# Fitting a minibinder to the loops of a BON domain

The site on this BON domain-containing protein from Nitrospirota poses a mixed chemical problem. Its loops present hydrophobic side chains among hydroxyls and exposed backbone groups, while an adjoining helix carries opposite charges side by side. A binder has to cover the nonpolar patches while compensating polar groups for the water it displaces.

Target sequence: MLQLVNEGFVARAVDHDEMICETLVEWYSRRISLRDVSVSVRDGVAILRGRVTTNRDRALAIELAIDAGADDVQDELTLNWPLAA

Starting 93-residue minibinder: SREIRRIEAILDVLEPENNKYLERHSSEELAEAAKEEELIERTAQELMKLGEGEAIIKALKGLPLSEPLQGVIIIYMMRSFEAQLAALKAAAQ

Structure prediction before any mutation:
Amino acid sequence: MLQLVNEGFVARAVDHDEMICETLVEWYSRRISLRDVSVSVRDGVAILRGRVTTNRDRALAIELAIDAGADDVQDELTLNWPLAA
Amino acid sequence: SREIRRIEAILDVLEPENNKYLERHSSEELAEAAKEEELIERTAQELMKLGEGEAIIKALKGLPLSEPLQGVIIIYMMRSFEAQLAALKAAAQ
Repeated sequence: MLQLVNEGFVARAVDHDEMICETLVEWYSRRISLRDVSVSVRDGVAILRGRVTTNRDRALAIELAIDAGADDVQDELTLNWPLAA
Repeated sequence: SREIRRIEAILDVLEPENNKYLERHSSEELAEAAKEEELIERTAQELMKLGEGEAIIKALKGLPLSEPLQGVIIIYMMRSFEAQLAALKAAAQ
């Protein structure tokens, strides 16, 4: 049974991702326009899922993810409701 | 350009108004109002002709529409102005 040579490194990576994620959950909860956004962070990449009402809100959610320390953002957001515009 | 700045100024007025409606109405309420697609489109297009954010909001609030419907119309206008902005920025080569 191979034991965990890099447990310290793995623990640091998980803590970093977890810190970014906890920050974004708090920041998104402060903004009514981002109330339907969910976030997960893996290997420094913030994965944004859920719905926003405008493209300004999409851009803000991405900007906040970078500001929280994410190395990159995987934008899986959609606009809610099938409004033509 | 001047047109880009004008549209950005309109969006800067619409955004805080949008947030007020989002605060007062659930996503489900707004989704139900959003079913009035033709009314939303026609009303939004007429209001957008006013060309100025505060005039647009004043006119919208004077119409005999429910608050959730007013909110959806603001969202429609913001999405439409955002699309115009993107097109103008792409053309500005």

All structures and changes in binding described here are computed, not measured.

In the starting model, binder helix 1 runs from target Arg56 to target Ile32 and Ser33. Helix 2 meets target Arg35, Asp36 and Trp81, and helix 5 lies along the target stretches from Thr53 to Arg56 and Leu79 to Ala84. Every replacement is in the binder, and each round is compared with the parent sequence, meaning the best design so far.

## Contact faces of helices 1, 2 and 5

Round 1. With Leu22 to Ser and Glu82 to Phe in place, the binder is predicted to bind worse. In the parent, Leu22 rests against target Ile32 and Ser33, while Glu82 hydrogen-bonds to the backbone of target Asn55 and Arg56. The variant has no reliable pose. Serine offers less nonpolar surface and a phenyl ring cannot make those bonds, so either replacement could be responsible. Neither is kept.

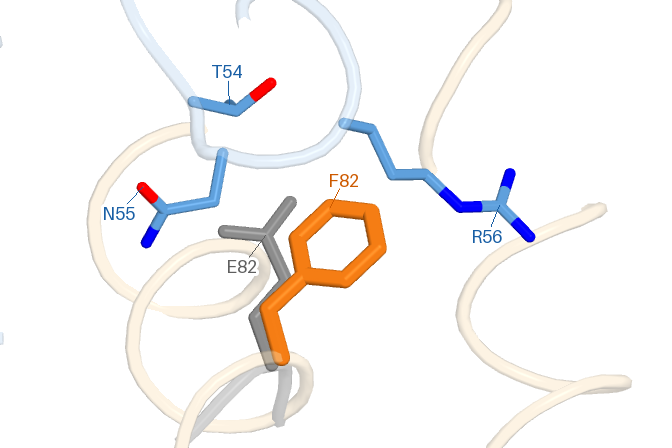
Glu82 to Phe is overlaid on the parent pose, with the old side chain gray, the new one orange, and target Thr54, Asn55 and Arg56 blue. Dashes in these pictures mark polar contacts in a single prediction; the text counts only contacts that most of the models share.

Round 2. As for Ile75 to Tyr, predicted binding ends up weaker, and isoleucine stays. Binder Ile75 nestles among target Thr53, Trp81 and Leu83. The tyrosine variant cannot be placed with confidence, perhaps because its long, hydroxyl-tipped ring does not fit that space.

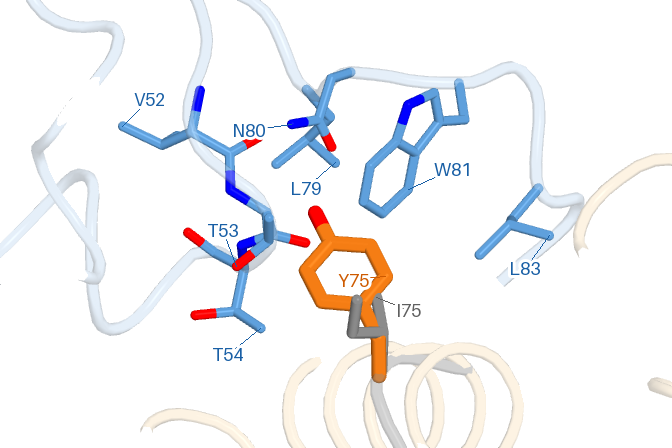
Ile75 to Tyr is overlaid on the parent pose near target Thr53, Trp81 and Leu83.

Round 3. If Leu11 is changed to Ile, binding is expected to stay about the same. Both isomers lean on target Arg56, suggesting that this contact tolerates either branching pattern. Binder Glu82 also gains packing against that arginine, without evident benefit. The parent sequence stands.

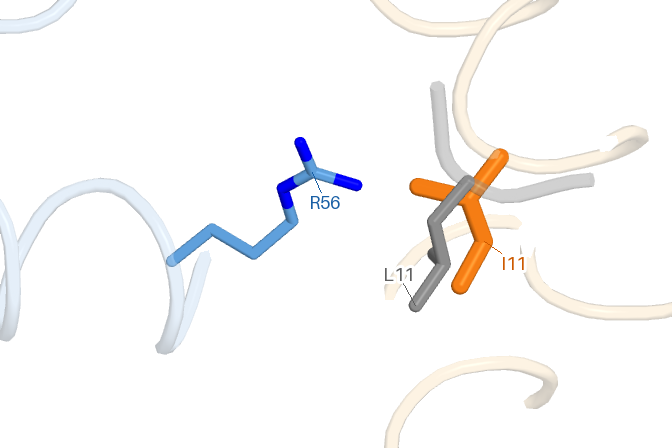
Leu11 to Ile is shown beside target Arg56.

Round 4. The computed outcome of Leu30 to Ile with Val72 to Ile is a less stable complex, and both are dropped. In the parent, Leu30 contacts target Trp81 and Val72 contacts target Leu83. Both positions remain hydrophobic, yet no dependable pose emerges. Altered branching or added bulk may disturb the fit, but the effects cannot be separated.

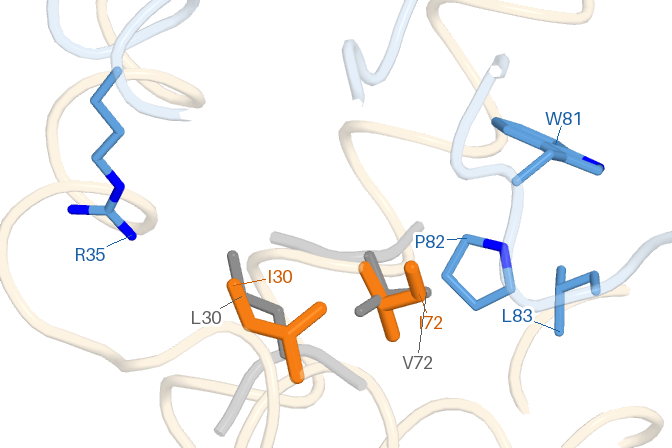
Val72 to Ile and Leu30 to Ile appear with target Arg35, Trp81, Pro82 and Leu83.

## Around target Thr53 and the binder's periphery

Round 5. Predicted engagement of the target strengthens with Arg79 to Gln, which enters the parent sequence. The arginine hydrogen-bonds to the backbone of target Thr53, Asn80 and Trp81 and touches target Leu79 and Leu83. Glutamine retains the Thr53 and Asn80 bonds and the Leu83 packing. Contacts alone do not explain the gain, though a shorter, neutral amide may be less costly to immobilize and remove from water.

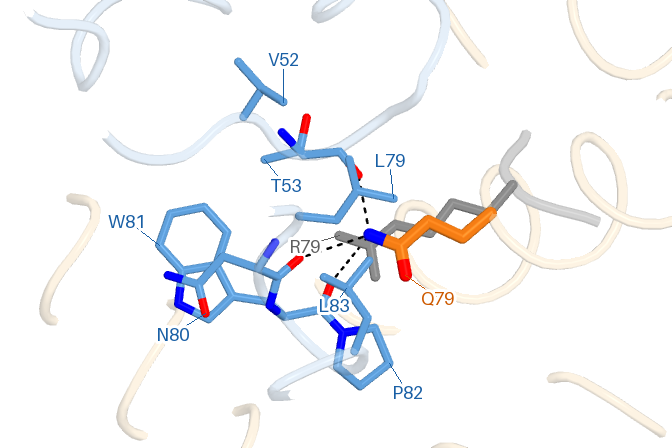
Arg79 to Gln is shown among target Thr53, Leu79, Asn80, Trp81 and Leu83.

Round 6. Asn18 to Arg amounts to a large predicted improvement and is carried forward. The asparagine only grazes target Thr53 and Thr54, whereas arginine hydrogen-bonds to Thr53 and forms a salt bridge with target Asp57. Its reach and positive charge probably account for the gain, which comes despite a lost hydrogen bond between binder Glu82 and target Asn55.

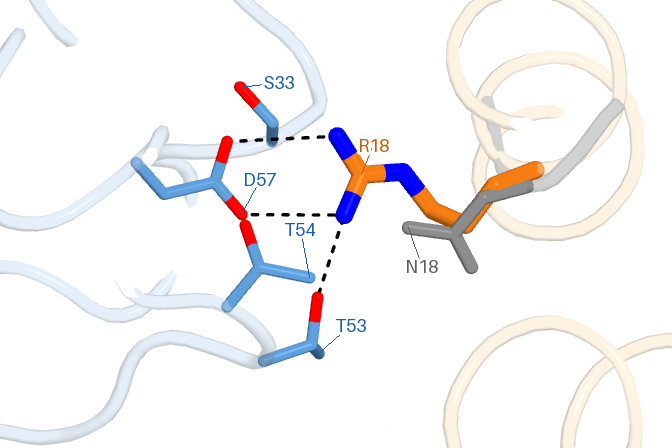
Asn18 to Arg appears with target Ser33, Thr53, Thr54 and Asp57.

Round 7. With Ile7 to Val and Glu37 to Gln in place, the binder is predicted to bind better, and both join the parent sequence. Neither position, in helices 1 and 3 respectively, touches the target consistently before or after. One replacement trims a side chain and the other removes a negative charge, but the contacts offer no explanation and neither can be credited alone.

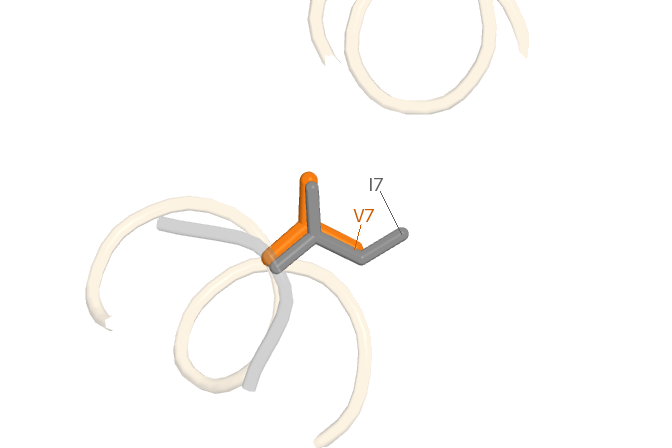
Ile7 to Val is shown with no target residue close enough to draw.

Round 8. As for Ile75 to Ala, modelled binding ends up far weaker, so the parent is retained. Isoleucine here spans target Thr53 and Trp81, while alanine reaches only the tryptophan. Binder Gln79 trades its bonds to the backbone of target Thr53 and Asn80 for bonding to that of Asn55. Binder Glu82 moves its packing from target Asn55 to Arg56, and binder Val72 meets target Trp81. Together with the tyrosine result, this suggests that a medium-sized hydrophobic side chain fills the space and keeps its neighbours aligned.

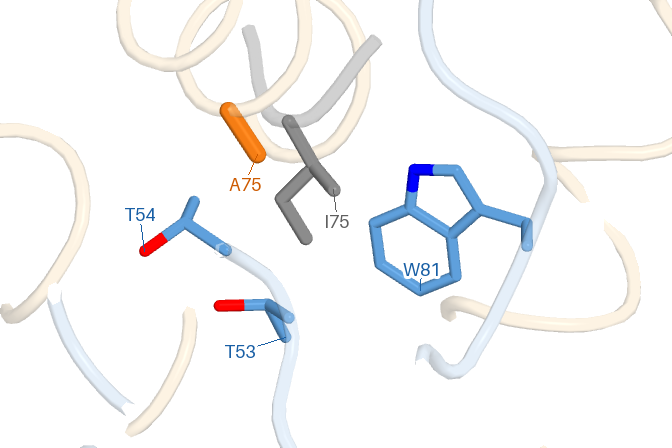
Ile75 to Ala is shown against target Thr53, Thr54 and Trp81.

## The target's Ile32 and Leu83 loops

Round 9. If Leu22 to Tyr and Glu23 to Asp are made together, binding is expected to suffer severely. Tyrosine preserves leucine's contacts with target Ile32 and Ser33 and its backbone bond to target Arg35, adding packing on Arg35 and a hydrogen bond to target Thr53. The shorter aspartate, however, nearly loses glutamate's contact with Ile32. That loss may matter, or the ring may fit poorly despite its extra contacts. Both are discarded.

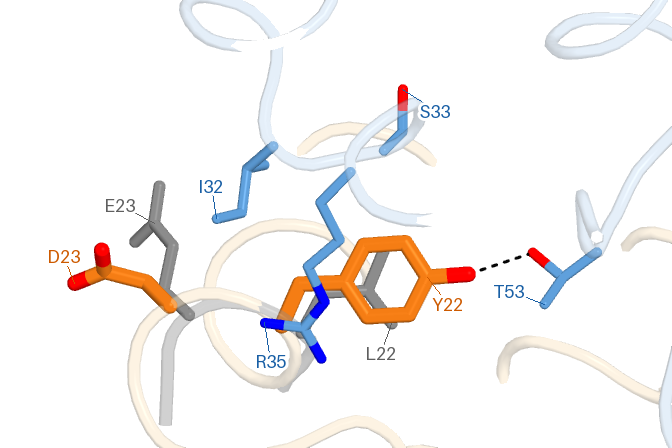
Leu22 to Tyr and Glu23 to Asp appear with target Ile32, Ser33, Arg35 and Thr53.

Round 10. The outcome of Ser80 to Thr is a complex of about the same predicted stability, and serine stays. It only brushes target Leu83, and threonine makes no lasting contact, so there seems to be little at stake in this exchange.

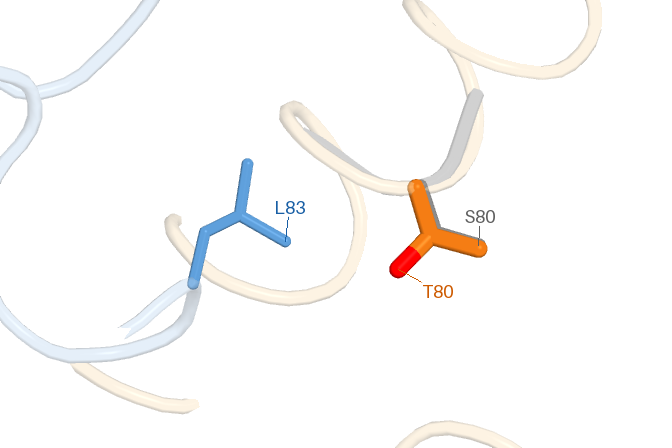
Ser80 to Thr is shown near target Leu83.

Round 11. Predicted engagement wanes sharply with Glu23 to Gly and Ser26 to Ala, and neither is adopted. In the parent, Glu23 lies against target Ile32, while Ser26 scarcely reaches target Arg35 from a loop. The variant's placement is uncertain. Glycine removes the side chain and may loosen helix 1, although the alanine could also contribute.

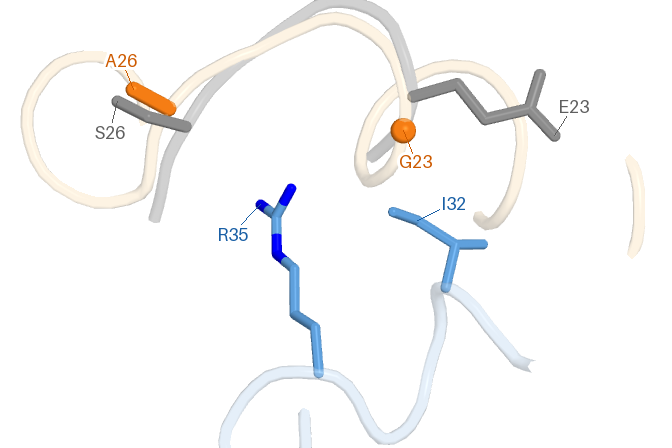
Glu23 to Gly and Ser26 to Ala are overlaid on the parent pose beside target Ile32 and Arg35.

Round 12. Glu23 to Ala, made alone, amounts to a large predicted setback and is not kept. Steady contact with target Ile32 disappears and the binder shifts on the target. Since alanine suits helices, helix weakening is an unlikely cause. Aspartate, glycine and alanine are all shorter than glutamate, so a need for reach fits every variant here, though charge may matter too.

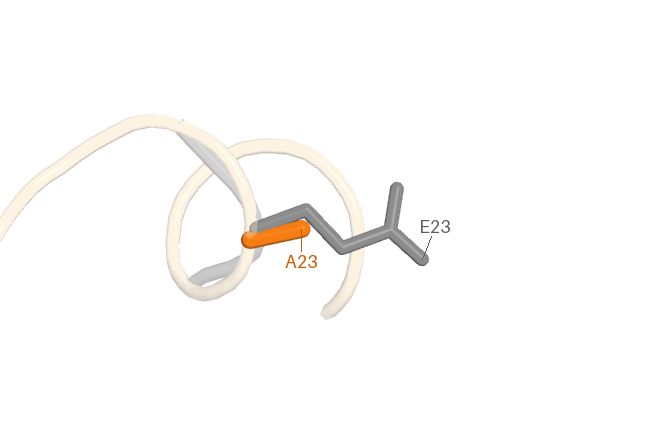
Glu23 to Ala is shown with the parent binder laid onto the new pose and no target residue close enough to draw.

Round 13. With Asn19 to Ile in place, the binder is predicted to bind worse, and the parent stands. Either side chain touches target Ile32. Binder Arg18 and Gln79 gain packing on target Thr54 and Leu79 respectively, but binder Glu15 loses its salt bridge to target Arg56. That loss may outweigh any benefit of a more hydrophobic contact.

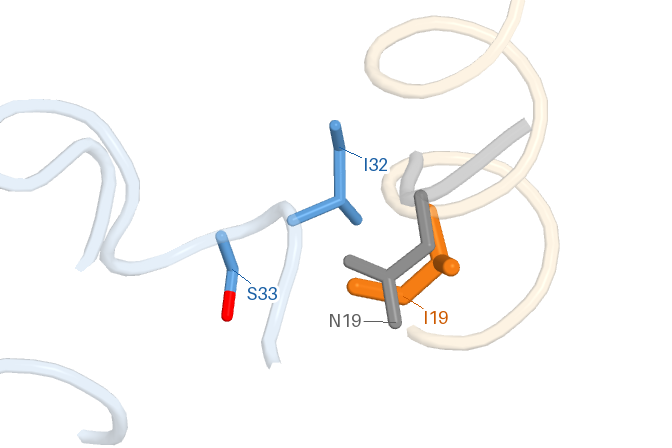
Asn19 to Ile appears beside target Ile32 and Ser33.

## The target helix at Asn55, Arg56 and Asp57

Round 14. As for Arg18 to Tyr with Glu82 to Lys, computed binding ends up much weaker, and both are rejected. No trustworthy pose is found. Tyrosine cannot reproduce the arginine's salt bridge to target Asp57. In the current parent, Glu82 hydrogen-bonds to target Asn55 and the backbone of Asn55 and Arg56, and lysine puts a positive donor in place of this negative acceptor. Either change could be costly.

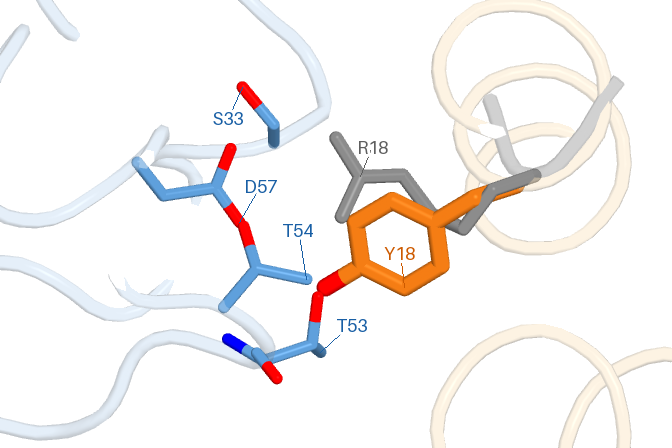
Arg18 to Tyr is overlaid on the parent pose near target Thr53, Thr54 and Asp57.

Round 15. If Arg18 is returned to Asn, binding is expected to be heavily compromised, so arginine stays. The hydrogen bond to target Thr53 and salt bridge to target Asp57 give way to glancing contact with Thr53 and Thr54. This reversal supports the reading of round 6.

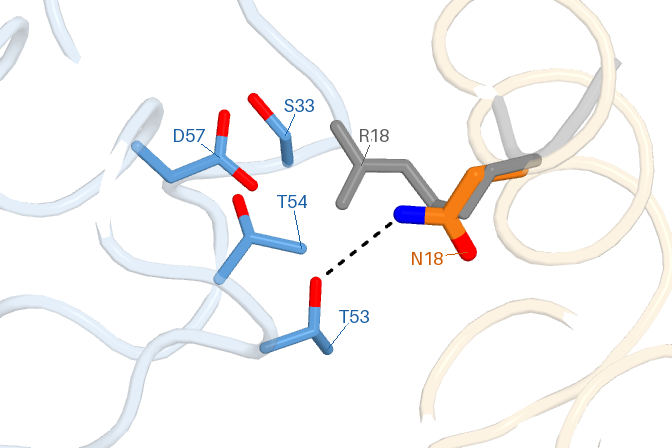
Arg18 to Asn appears with target Ser33, Thr53, Thr54 and Asp57.

Round 16. The predicted outcome of Asp12 to Phe with Glu82 to Lys is a strongly destabilized complex, and neither is retained. The parent's Asp12 forms a salt bridge with target Arg56, whose backbone bonds to binder Glu82. The variant cannot be positioned reliably. Removing both carboxylates and adding a positive charge near an arginine is plausibly unfavorable, but neither replacement is tested alone.

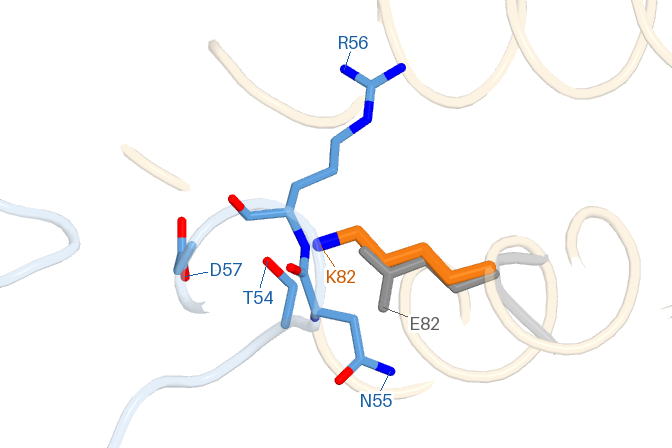
Glu82 to Lys is overlaid on the parent pose beside target Thr54, Asn55, Arg56 and Asp57.

## The whole interface

The best design carries Ile7 to Val, Asn18 to Arg, Glu37 to Gln and Arg79 to Gln. It is predicted to bind far better than the starting design, and its interface is modelled with confidence.

Final sequence: SREIRRVEAILDVLEPERNKYLERHSSEELAEAAKEQELIERTAQELMKLGEGEAIIKALKGLPLSEPLQGVIIIYMMQSFEAQLAALKAAAQ

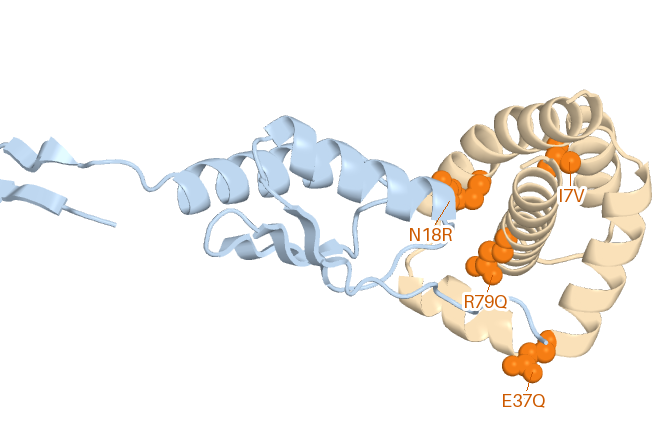
The final complex shows the target in pale blue and the binder in pale orange, with side chains that differ from the start as orange spheres.

The predictions favor a binder whose side chains match this site in reach as well as chemistry. The clearest preferences are for arginine at position 18, reaching target Thr53 and Asp57; glutamate at 23, extending to target Ile32; isoleucine at 75, between target Thr53 and Trp81; and neutral glutamine at 79, bonding to the target's loop backbone. Asparagine is also preferred to isoleucine at binder position 19.

Contacts and paired replacements suggest, less firmly, keeping binder Asp12 and Glu15 as acidic partners for target Arg56, and binder Glu82 as an acceptor at target Asn55 and Arg56. They likewise support leucines at binder positions 22 and 30, against target Ile32 and Trp81 respectively. Binder Val7 and Gln37 are favored as a pair for unexplained reasons, while positions 11 and 80 tolerate the conservative replacements tried.

The models argue against shortening the binder's side chains at 18 or 23, making 75 much larger or smaller, or removing the acids around target Arg56.